# Mutational analysis of a minibinder against a plant acylphosphatase

The target is an acylphosphatase from a flowering plant (Magnoliopsida): MTTTPHASLDSAPPSSSSSSNSKTVRVVIKGRVQGVFYRNWTVDNATELGLKGWVRNRRDGSVEALFSGDADTVQEMEQRCRRGPPAAMVTALQVFPCSDDPETNGFERKPTV

The starting design is a helical minibinder of 63 residues: QLLEEEKDEFDEILYSAYKNGSFEEAEEKARKLREKYKNNPRFLFFLRLFLKIFKYLFKKKYR

Structure prediction before any mutation:
Amino acid sequence: MTTTPHASLDSAPPSSSSSSNSKTVRVVIKGRVQGVFYRNWTVDNATELGLKGWVRNRRDGSVEALFSGDADTVQEMEQRCRRGPPAAMVTALQVFPCSDDPETNGFERKPTV
Amino acid sequence: QLLEEEKDEFDEILYSAYKNGSFEEAEEKARKLREKYKNNPRFLFFLRLFLKIFKYLFKKKYR
Repeated sequence: MTTTPHASLDSAPPSSSSSSNSKTVRVVIKGRVQGVFYRNWTVDNATELGLKGWVRNRRDGSVEALFSGDADTVQEMEQRCRRGPPAAMVTALQVFPCSDDPETNGFERKPTV
Repeated sequence: QLLEEEKDEFDEILYSAYKNGSFEEAEEKARKLREKYKNNPRFLFFLRLFLKIFKYLFKKKYR
């Protein structure tokens, strides 16, 4: 064993630490947001962004979603949701901070409530 | 107003055409929906409106 001052570089690269900037939000989207592929569009976008969570229709005509992941990425998803898919017309978007982690490792559609 | 099952089926059947930007695929799948829902005028009106909007969006995509 040669003496080398580089032994600390092998033990723990600092870049391996997970970001403490994770967040989870629950979002309720109102407007003409059902029947315009909002849920499928949401699944595609959240999956592309690497987010966990779910999306579902609500019987009151709104779309509800949970987004969990990197805080900057979750914020990007929120901005995308304000626009939605091209056929959508979003009239309101409410964001609720959420401390719960999603139950799944991915992003999925859930049944309508 | 549409039943939740009708909304789910609409999304499931037509999303691939929307995502691919294929009006031909959208019309083909819409034909199947028209037959299934031929006695449901609210669904048929919604489908007609969707195809009109989709055609407009698809036309802009090619510009």

The site considered here has two chemically distinct parts. Target loops supply a largely nonpolar surface made of G35, V36, F37, P85, P86 and A87. The helical residues R39, N40, W41 and D44, together with R109 on a strand, add charges, hydrogen-bonding groups and an indole ring.

All structures and effects described here come from computational prediction, and none has been measured. The starting design has no reliably predicted position on the target. Every mutation is made in the binder, and each mutant is compared with its parent, the best design up to that point.

## 1. A17->G

A17 lies in helix 1 of the binder and cannot be assigned a partner on the target. Its replacement by glycine is predicted to be damaging, and the starting design remains the parent. The mutant also lacks a dependable pose, so contacts offer no explanation. Glycine makes the backbone more flexible and may weaken the helix.

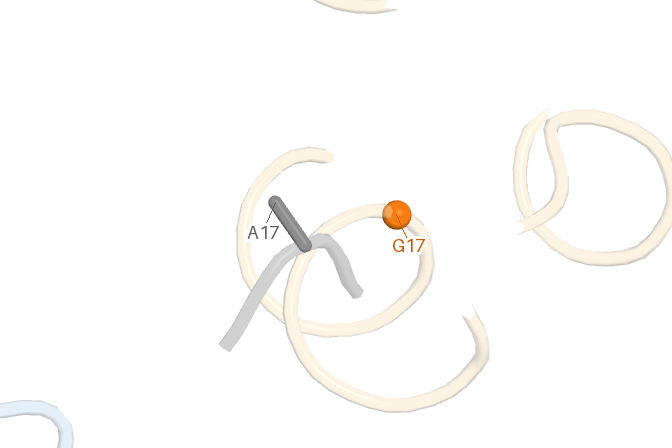
The A17->G site, with the old side chain in gray and the new in orange; target residues, blue in these close-ups, are too distant to appear here. In every panel, a dashed line is a polar contact in that particular model; a bond that most other predictions lack is treated as absent in the text.

## 2. D8->E and D11->M

Two aspartates of helix 1, neither with a defined partner, become a longer acid and a nonpolar thioether. The mutant scores below the parent and is set aside. Its placement is still uncertain, and the effects of the two mutations cannot be separated.

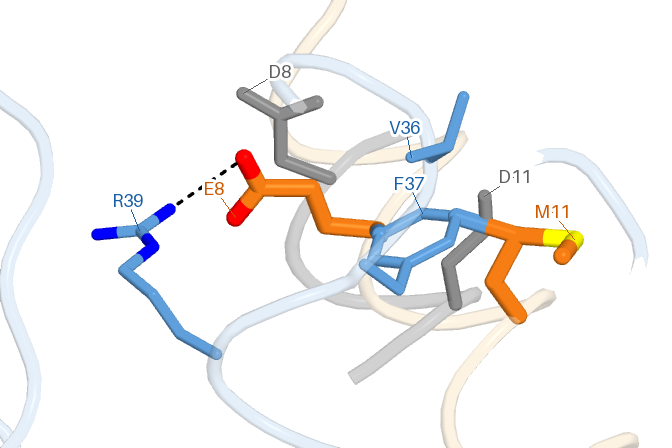
D8->E and D11->M with target V36, F37 and R39, the parent superimposed on the mutant's pose.

## 3. E6->A and R31->N

This pair removes a negative charge from helix 1 and a positive charge from helix 2, again at positions without assignable contacts. Predicted binding is improved, and the double mutant becomes the parent.

The binder now takes up a defined position, yet neither A6 nor N31 touches the target consistently. The benefit is presumably indirect, perhaps through the conformation of the helices, and cannot be credited to either mutation alone.

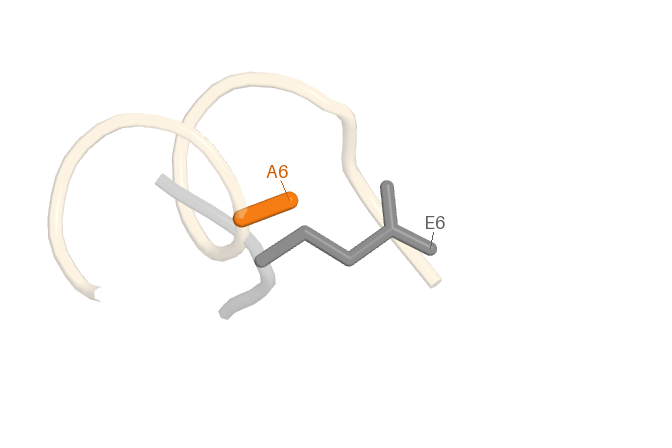
The E6->A site, with no target residue near enough to be drawn.

## 4. L14->N and K60->L

In the parent, L14 of helix 1 grazes target F37, while K60 of helix 3 just reaches target P86 and A87. Together the mutations are predicted to destabilize the complex severely, and neither is kept. The binder can no longer be placed reliably. A polar amide beside the phenyl ring of target F37 is a plausible cause, although the change at position 60 may also contribute.

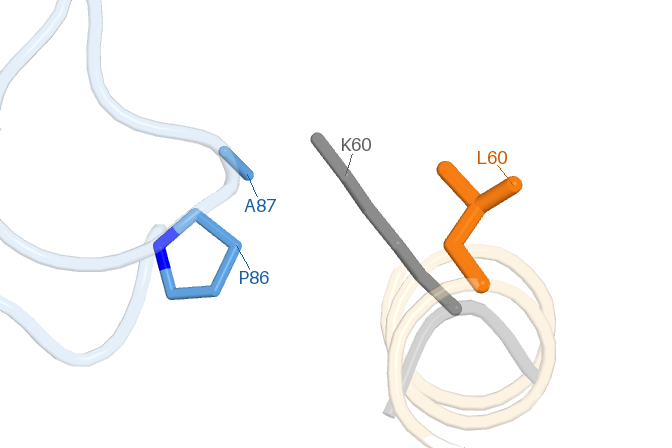
K60->L with target P86 and A87, the mutant superimposed on the parent's pose.

## 5. L57->F

L57, in helix 3, rests against target V36, F37 and A87. With phenylalanine here, predicted binding is reduced, so the parent stands. No well-defined complex emerges. Since both residues are hydrophobic, the likely difficulty is shape: a broad, rigid ring may fit poorly between the two target loops.

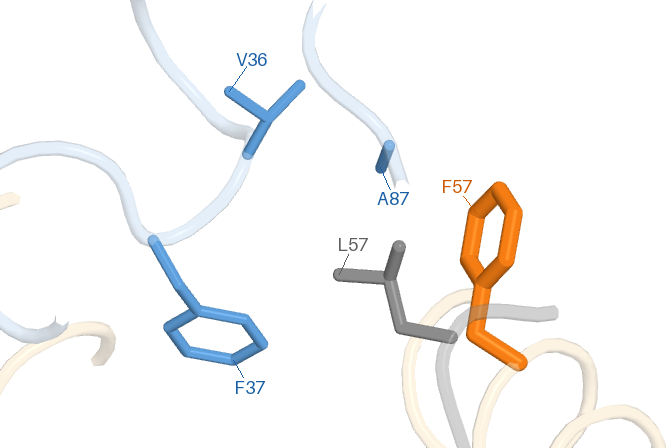
L57->F beside target V36, F37 and A87.

## 6. L57->M

The same leucine, with its contacts to target V36, F37 and A87, is exchanged for methionine. The mutation is predicted to be highly advantageous and is carried forward.

M57 lies against target F37, P86 and A87, trading the valine contact for one with proline. Helix 1 adjusts as well: binder D11 gains a hydrogen bond to target N40, L14 settles onto target F37, and Y15 meets target W41, while binder Y18 leaves target F37. The unbranched, flexible methionine probably follows the loop surface better than leucine or phenylalanine can, allowing both helices to seat more closely.

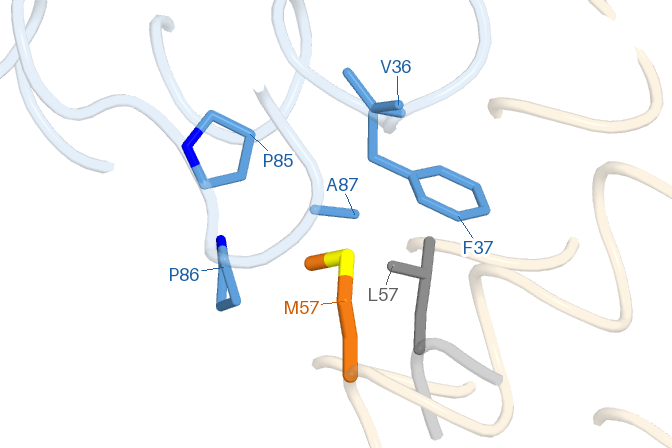
L57->M among target V36, F37, P85, P86 and A87.

## 7. L14->V

L14 of helix 1 now makes a nonpolar contact with target F37. The valine mutant scores far below the parent, and leucine stays. The prediction no longer settles on a binding mode. Valine is shorter and, being β-branched, less suited to a helix, so hydrophobicity without sufficient reach appears inadequate here.

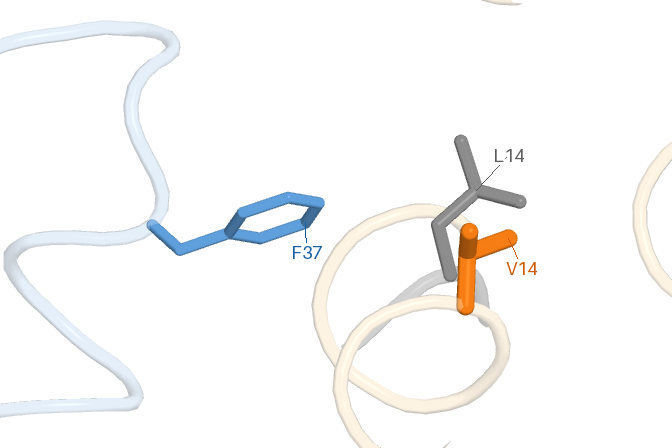
L14->V next to target F37.

## 8. E12->Y

E12, in helix 1, lies along target R109 and forms a salt bridge with it. Tyrosine is predicted to be severely damaging and is not retained. The mutant has no trustworthy pose. The ion pair is necessarily gone, but the difficulty may lie more in accommodating a large aromatic ring at this polar part of the interface.

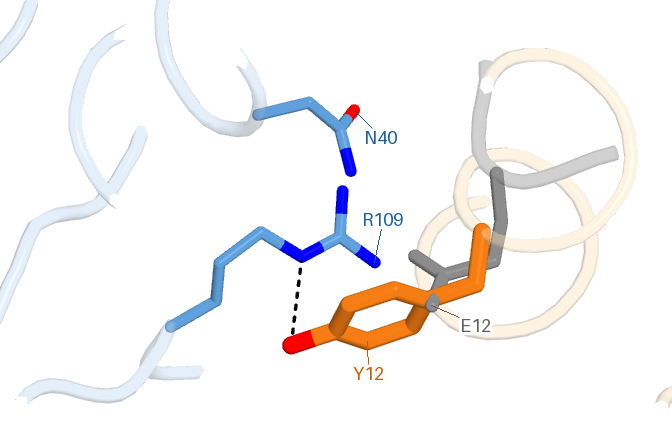
E12->Y with target N40 and R109.

## 9. Y56->I

Y56 of helix 3 leans on target A87. Predicted binding is reduced by isoleucine, and the parent is unchanged. I56 makes no persistent contact with the target, which suggests that it cannot span the distance covered by the tyrosine ring.

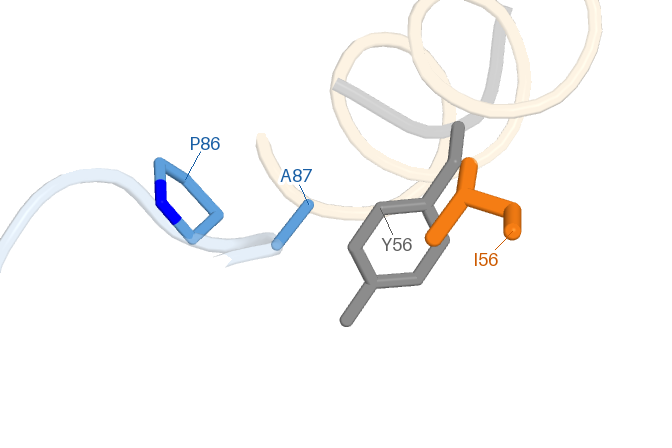
Y56->I with target P86 and A87.

## 10. K19->Y

K19, in helix 1, lies against target D44 and pairs with its carboxylate. The mutation is predicted to destabilize the complex greatly, so lysine is kept. With tyrosine, the position of the binder becomes uncertain. A neutral, rigid phenol probably cannot stand in for a flexible chain that delivers a positive charge to the aspartate.

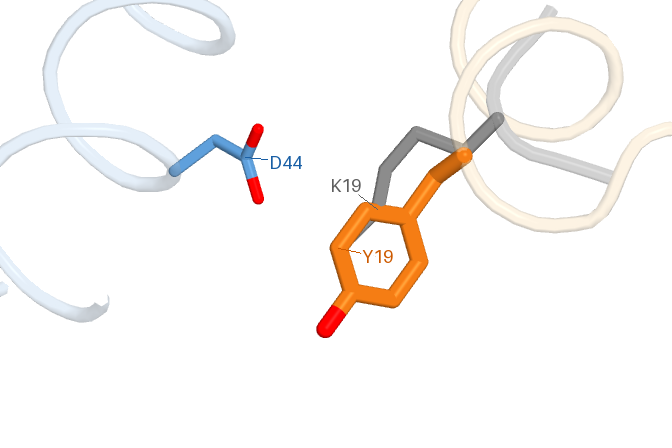
K19->Y beside target D44.

## 11. F54->E

F54 of helix 3 makes an aromatic contact with target F37. Glutamate sharply reduces predicted binding and is discarded. No reliable pose remains. The likely penalty is the loss of ring-to-ring packing, compounded by the cost of stripping water from a carboxylate beside a nonpolar group.

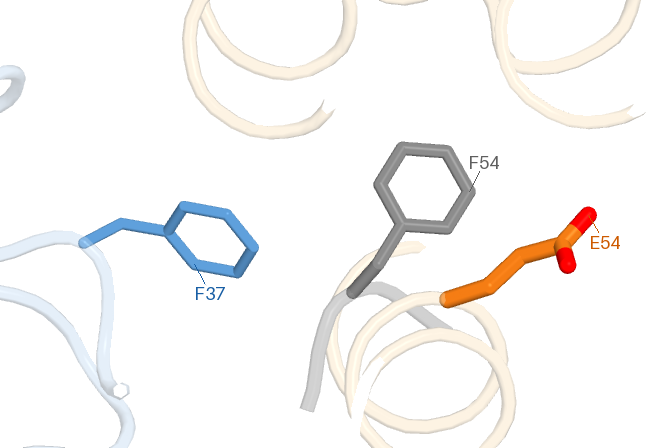
F54->E with target F37, the mutant superimposed on the parent's pose.

## 12. I53->R

I53, also in helix 3, nestles against target V36, F37 and A87. The arginine mutant scores below the parent and is not carried forward.

R53 donates a hydrogen bond to the backbone of target G35 but gives up the isoleucine's packing. Binder Y18 returns to target F37, and M57 picks up target V36. Meanwhile binder D11, L14 and Y15 lose their respective contacts with target N40, F37 and W41. The adjustment that accompanied L57->M is thus largely undone, and the new hydrogen bond apparently does not compensate.

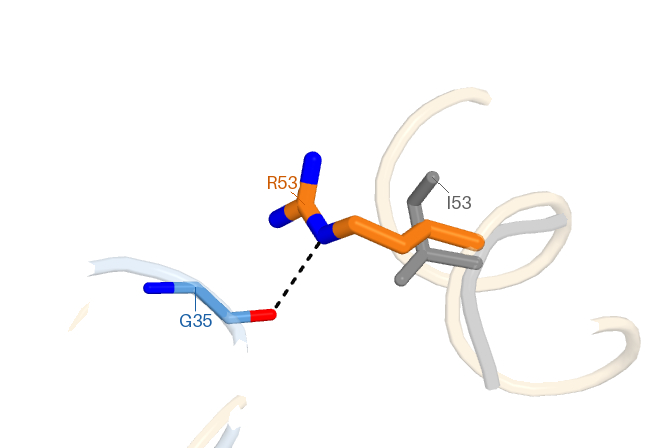
I53->R with target G35, the parent superimposed on the mutant's pose.

## 13. E4->D and Y15->F

Both positions are in helix 1. E4 has no regular partner, whereas Y15 spreads across target F37, N40, W41 and D44 and forms a hydrogen bond to the last of these. The pair is predicted to be damaging, and the parent is retained.

F15 covers the same residues but has no hydroxyl for the hydrogen bond, and D4 remains out of steady contact. The missing bond is a reasonable explanation, although the lower helix propensity of aspartate could also matter.

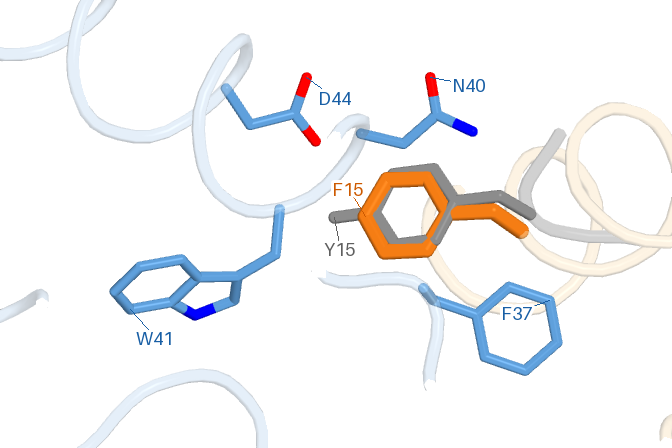
Y15->F against target F37, N40, W41 and D44.

## 14. Y56->V

The helix 3 tyrosine that contacts target A87 is now replaced by valine. This is predicted to destabilize the complex, and tyrosine remains. Like isoleucine, valine fails to hold a contact with the target, supporting the inference that short, β-branched side chains lack the necessary reach.

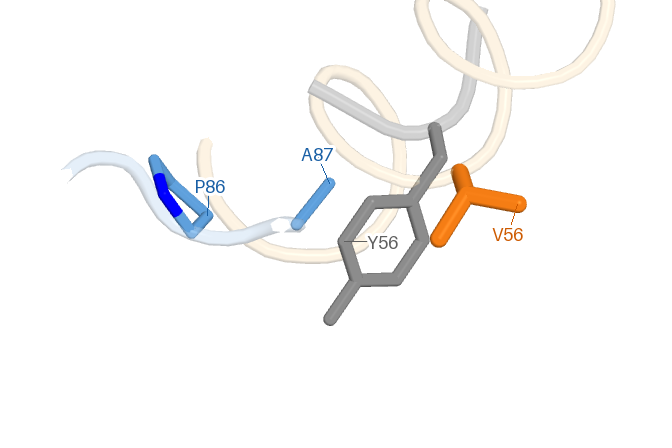
Y56->V with target P86 and A87.

## 15. F54->T

F54, the helix 3 ring adjoining target F37, becomes a small, polar but uncharged residue. The mutant scores far below the parent and is dropped.

T54 has no lasting target contact. Binder D11 exchanges its hydrogen bond to target N40 and salt bridge with target R109 for a hydrogen bond to the backbone of target F37. Binder Y18 moves onto target F37 and P86, and K19 no longer lies against target D44. Because neutral threonine and charged glutamate both fare so poorly, loss of the large nonpolar ring is the probable common cause.

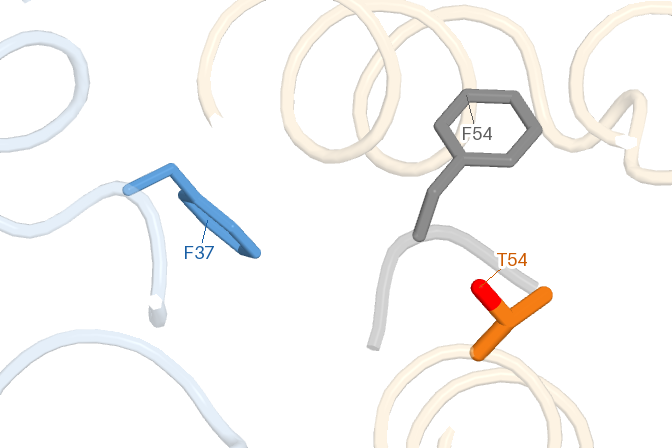
F54->T next to target F37.

## 16. D8->S

D8 of helix 1 forms a salt bridge with target R39. Predicted binding is reduced with serine, so aspartate is kept. S8 does not engage the target consistently, and the ion pair between binder D11 and target R109 also disappears. The acid at position 8 may help to hold this stretch of helix near both arginines.

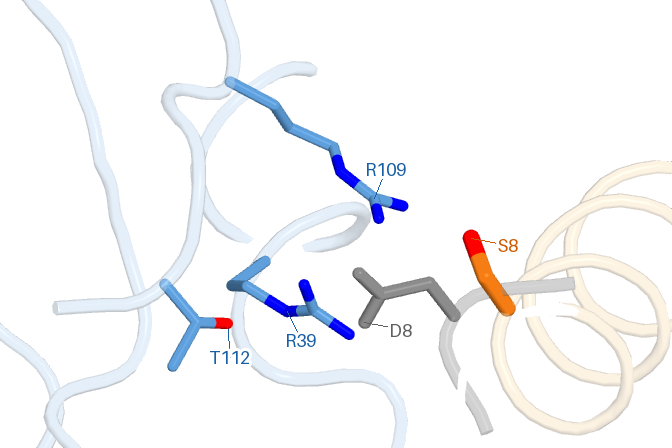
D8->S with target R39, R109 and T112.

## 17. E12->Q and S16->E

In helix 1, E12 is paired with target R109, while S16 has no steady partner. Predicted binding is essentially unchanged: the pair is tolerated but does not displace the parent.

Q12 only brushes target N40 and R109, and E16 makes no stable contact. The contrast with E12->Y suggests that a slender polar side chain matters more at position 12 than the salt bridge itself, although E16 may be compensating by preserving the net charge.

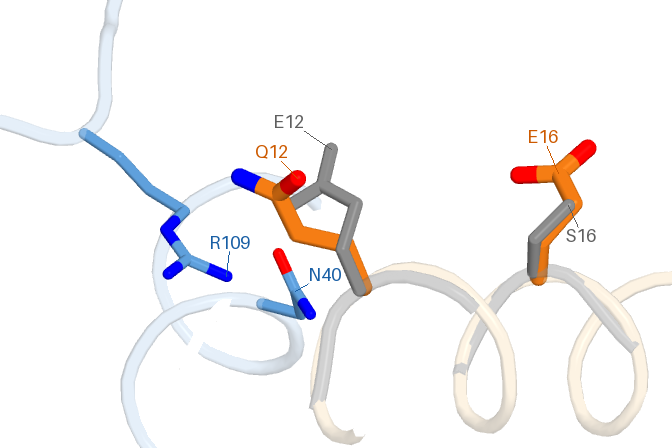
E12->Q and S16->E with target N40 and R109.

## 18. F50->R

F50, in helix 3, sits against target G35 and F37. Arginine is predicted to stabilize the complex, and this mutant becomes the parent.

R50 keeps only the contact with target G35. In helix 1, D8 now lies against target R109, and E12 forms a hydrogen bond to target N40. Binder D11 loses its polar links to target N40 and R109, and Y15 its hydrogen bond to target D44, which is therefore not indispensable in the model. This mixed exchange does not clearly explain the gain. Position 50 may lie at the rim, where arginine can touch the loop while leaving its charge in water.

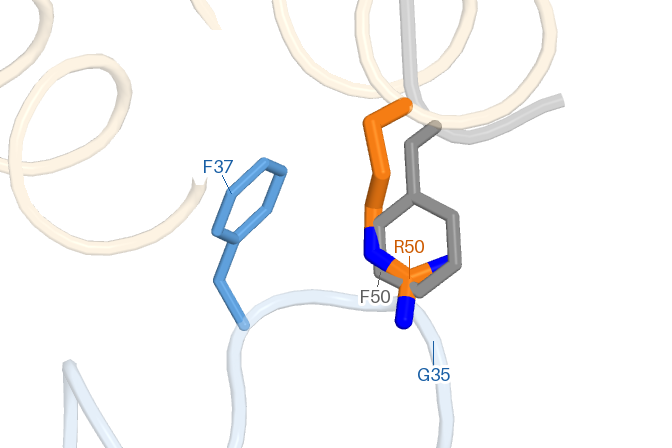
F50->R with target G35 and F37.

## 19. D11->W and I53->K

D11 of helix 1 and I53 of helix 3 both contact target F37 in the parent. The combination is predicted to be severely damaging and is not adopted.

W11 covers target G35 and F37, whereas K53 merely skims target Q34, G35 and V36. Binder Y18 again moves onto target F37, and binder D8, K19 and Y56 lose their packing against target R109, D44 and A87, respectively. As with I53->R, a charged residue may be unable to replace the isoleucine's nonpolar contact, but the bulky tryptophan could also be displacing the binder.

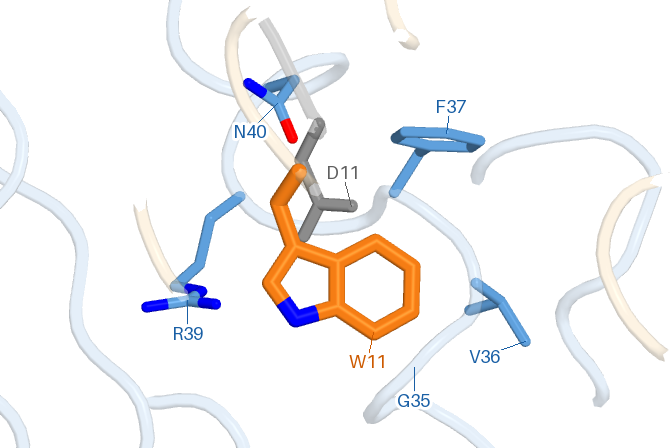
D11->W with target G35, V36, F37, R39 and N40.

## The resulting design and the preferences of the site

The best design is mutant 18, which carries E6->A, R31->N, F50->R and L57->M and has greatly improved predicted binding relative to the start.

Its sequence is: QLLEEAKDEFDEILYSAYKNGSFEEAEEKANKLREKYKNNPRFLFFLRLRLKIFKYMFKKKYR

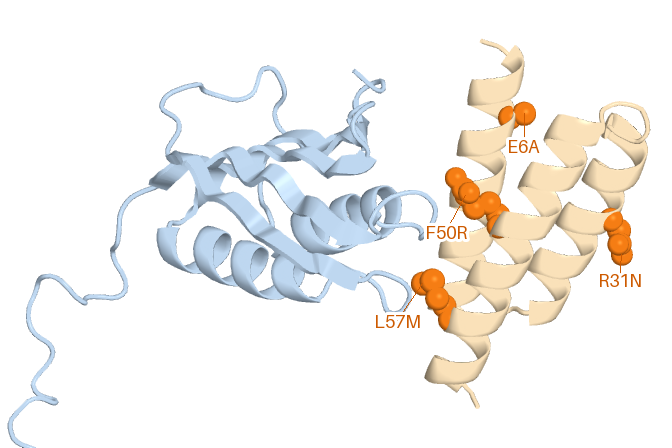
The final complex, with the target in pale blue, the binder in pale orange and the side chains that differ from the start as orange spheres.

The final interface is modelled with confidence and centres on target F37, which is surrounded by binder D11, L14 and Y15 from helix 1 and I53, F54 and M57 from helix 3. The predictions favor nonpolar side chains of particular shapes here: leucine at 14, isoleucine at 53, an aromatic ring at 54 and, notably, a flexible methionine at 57 that also meets target P86 and A87. Tyrosine is preferred at 56, where it reaches target A87, and probably at 15, where it extends over target N40, W41 and D44.

Around this core, the predictions favor complementary charges, with an acid at binder position 8 for target R39 and a lysine at 19 for target D44. Position 12 suits a slender polar residue near target N40 and R109, and arginine is preferred to phenylalanine at 50. They disfavor polar or charged replacements at 53 and 54, short β-branched residues at 14 and 56, and aromatic rings at 12, 19 and 57.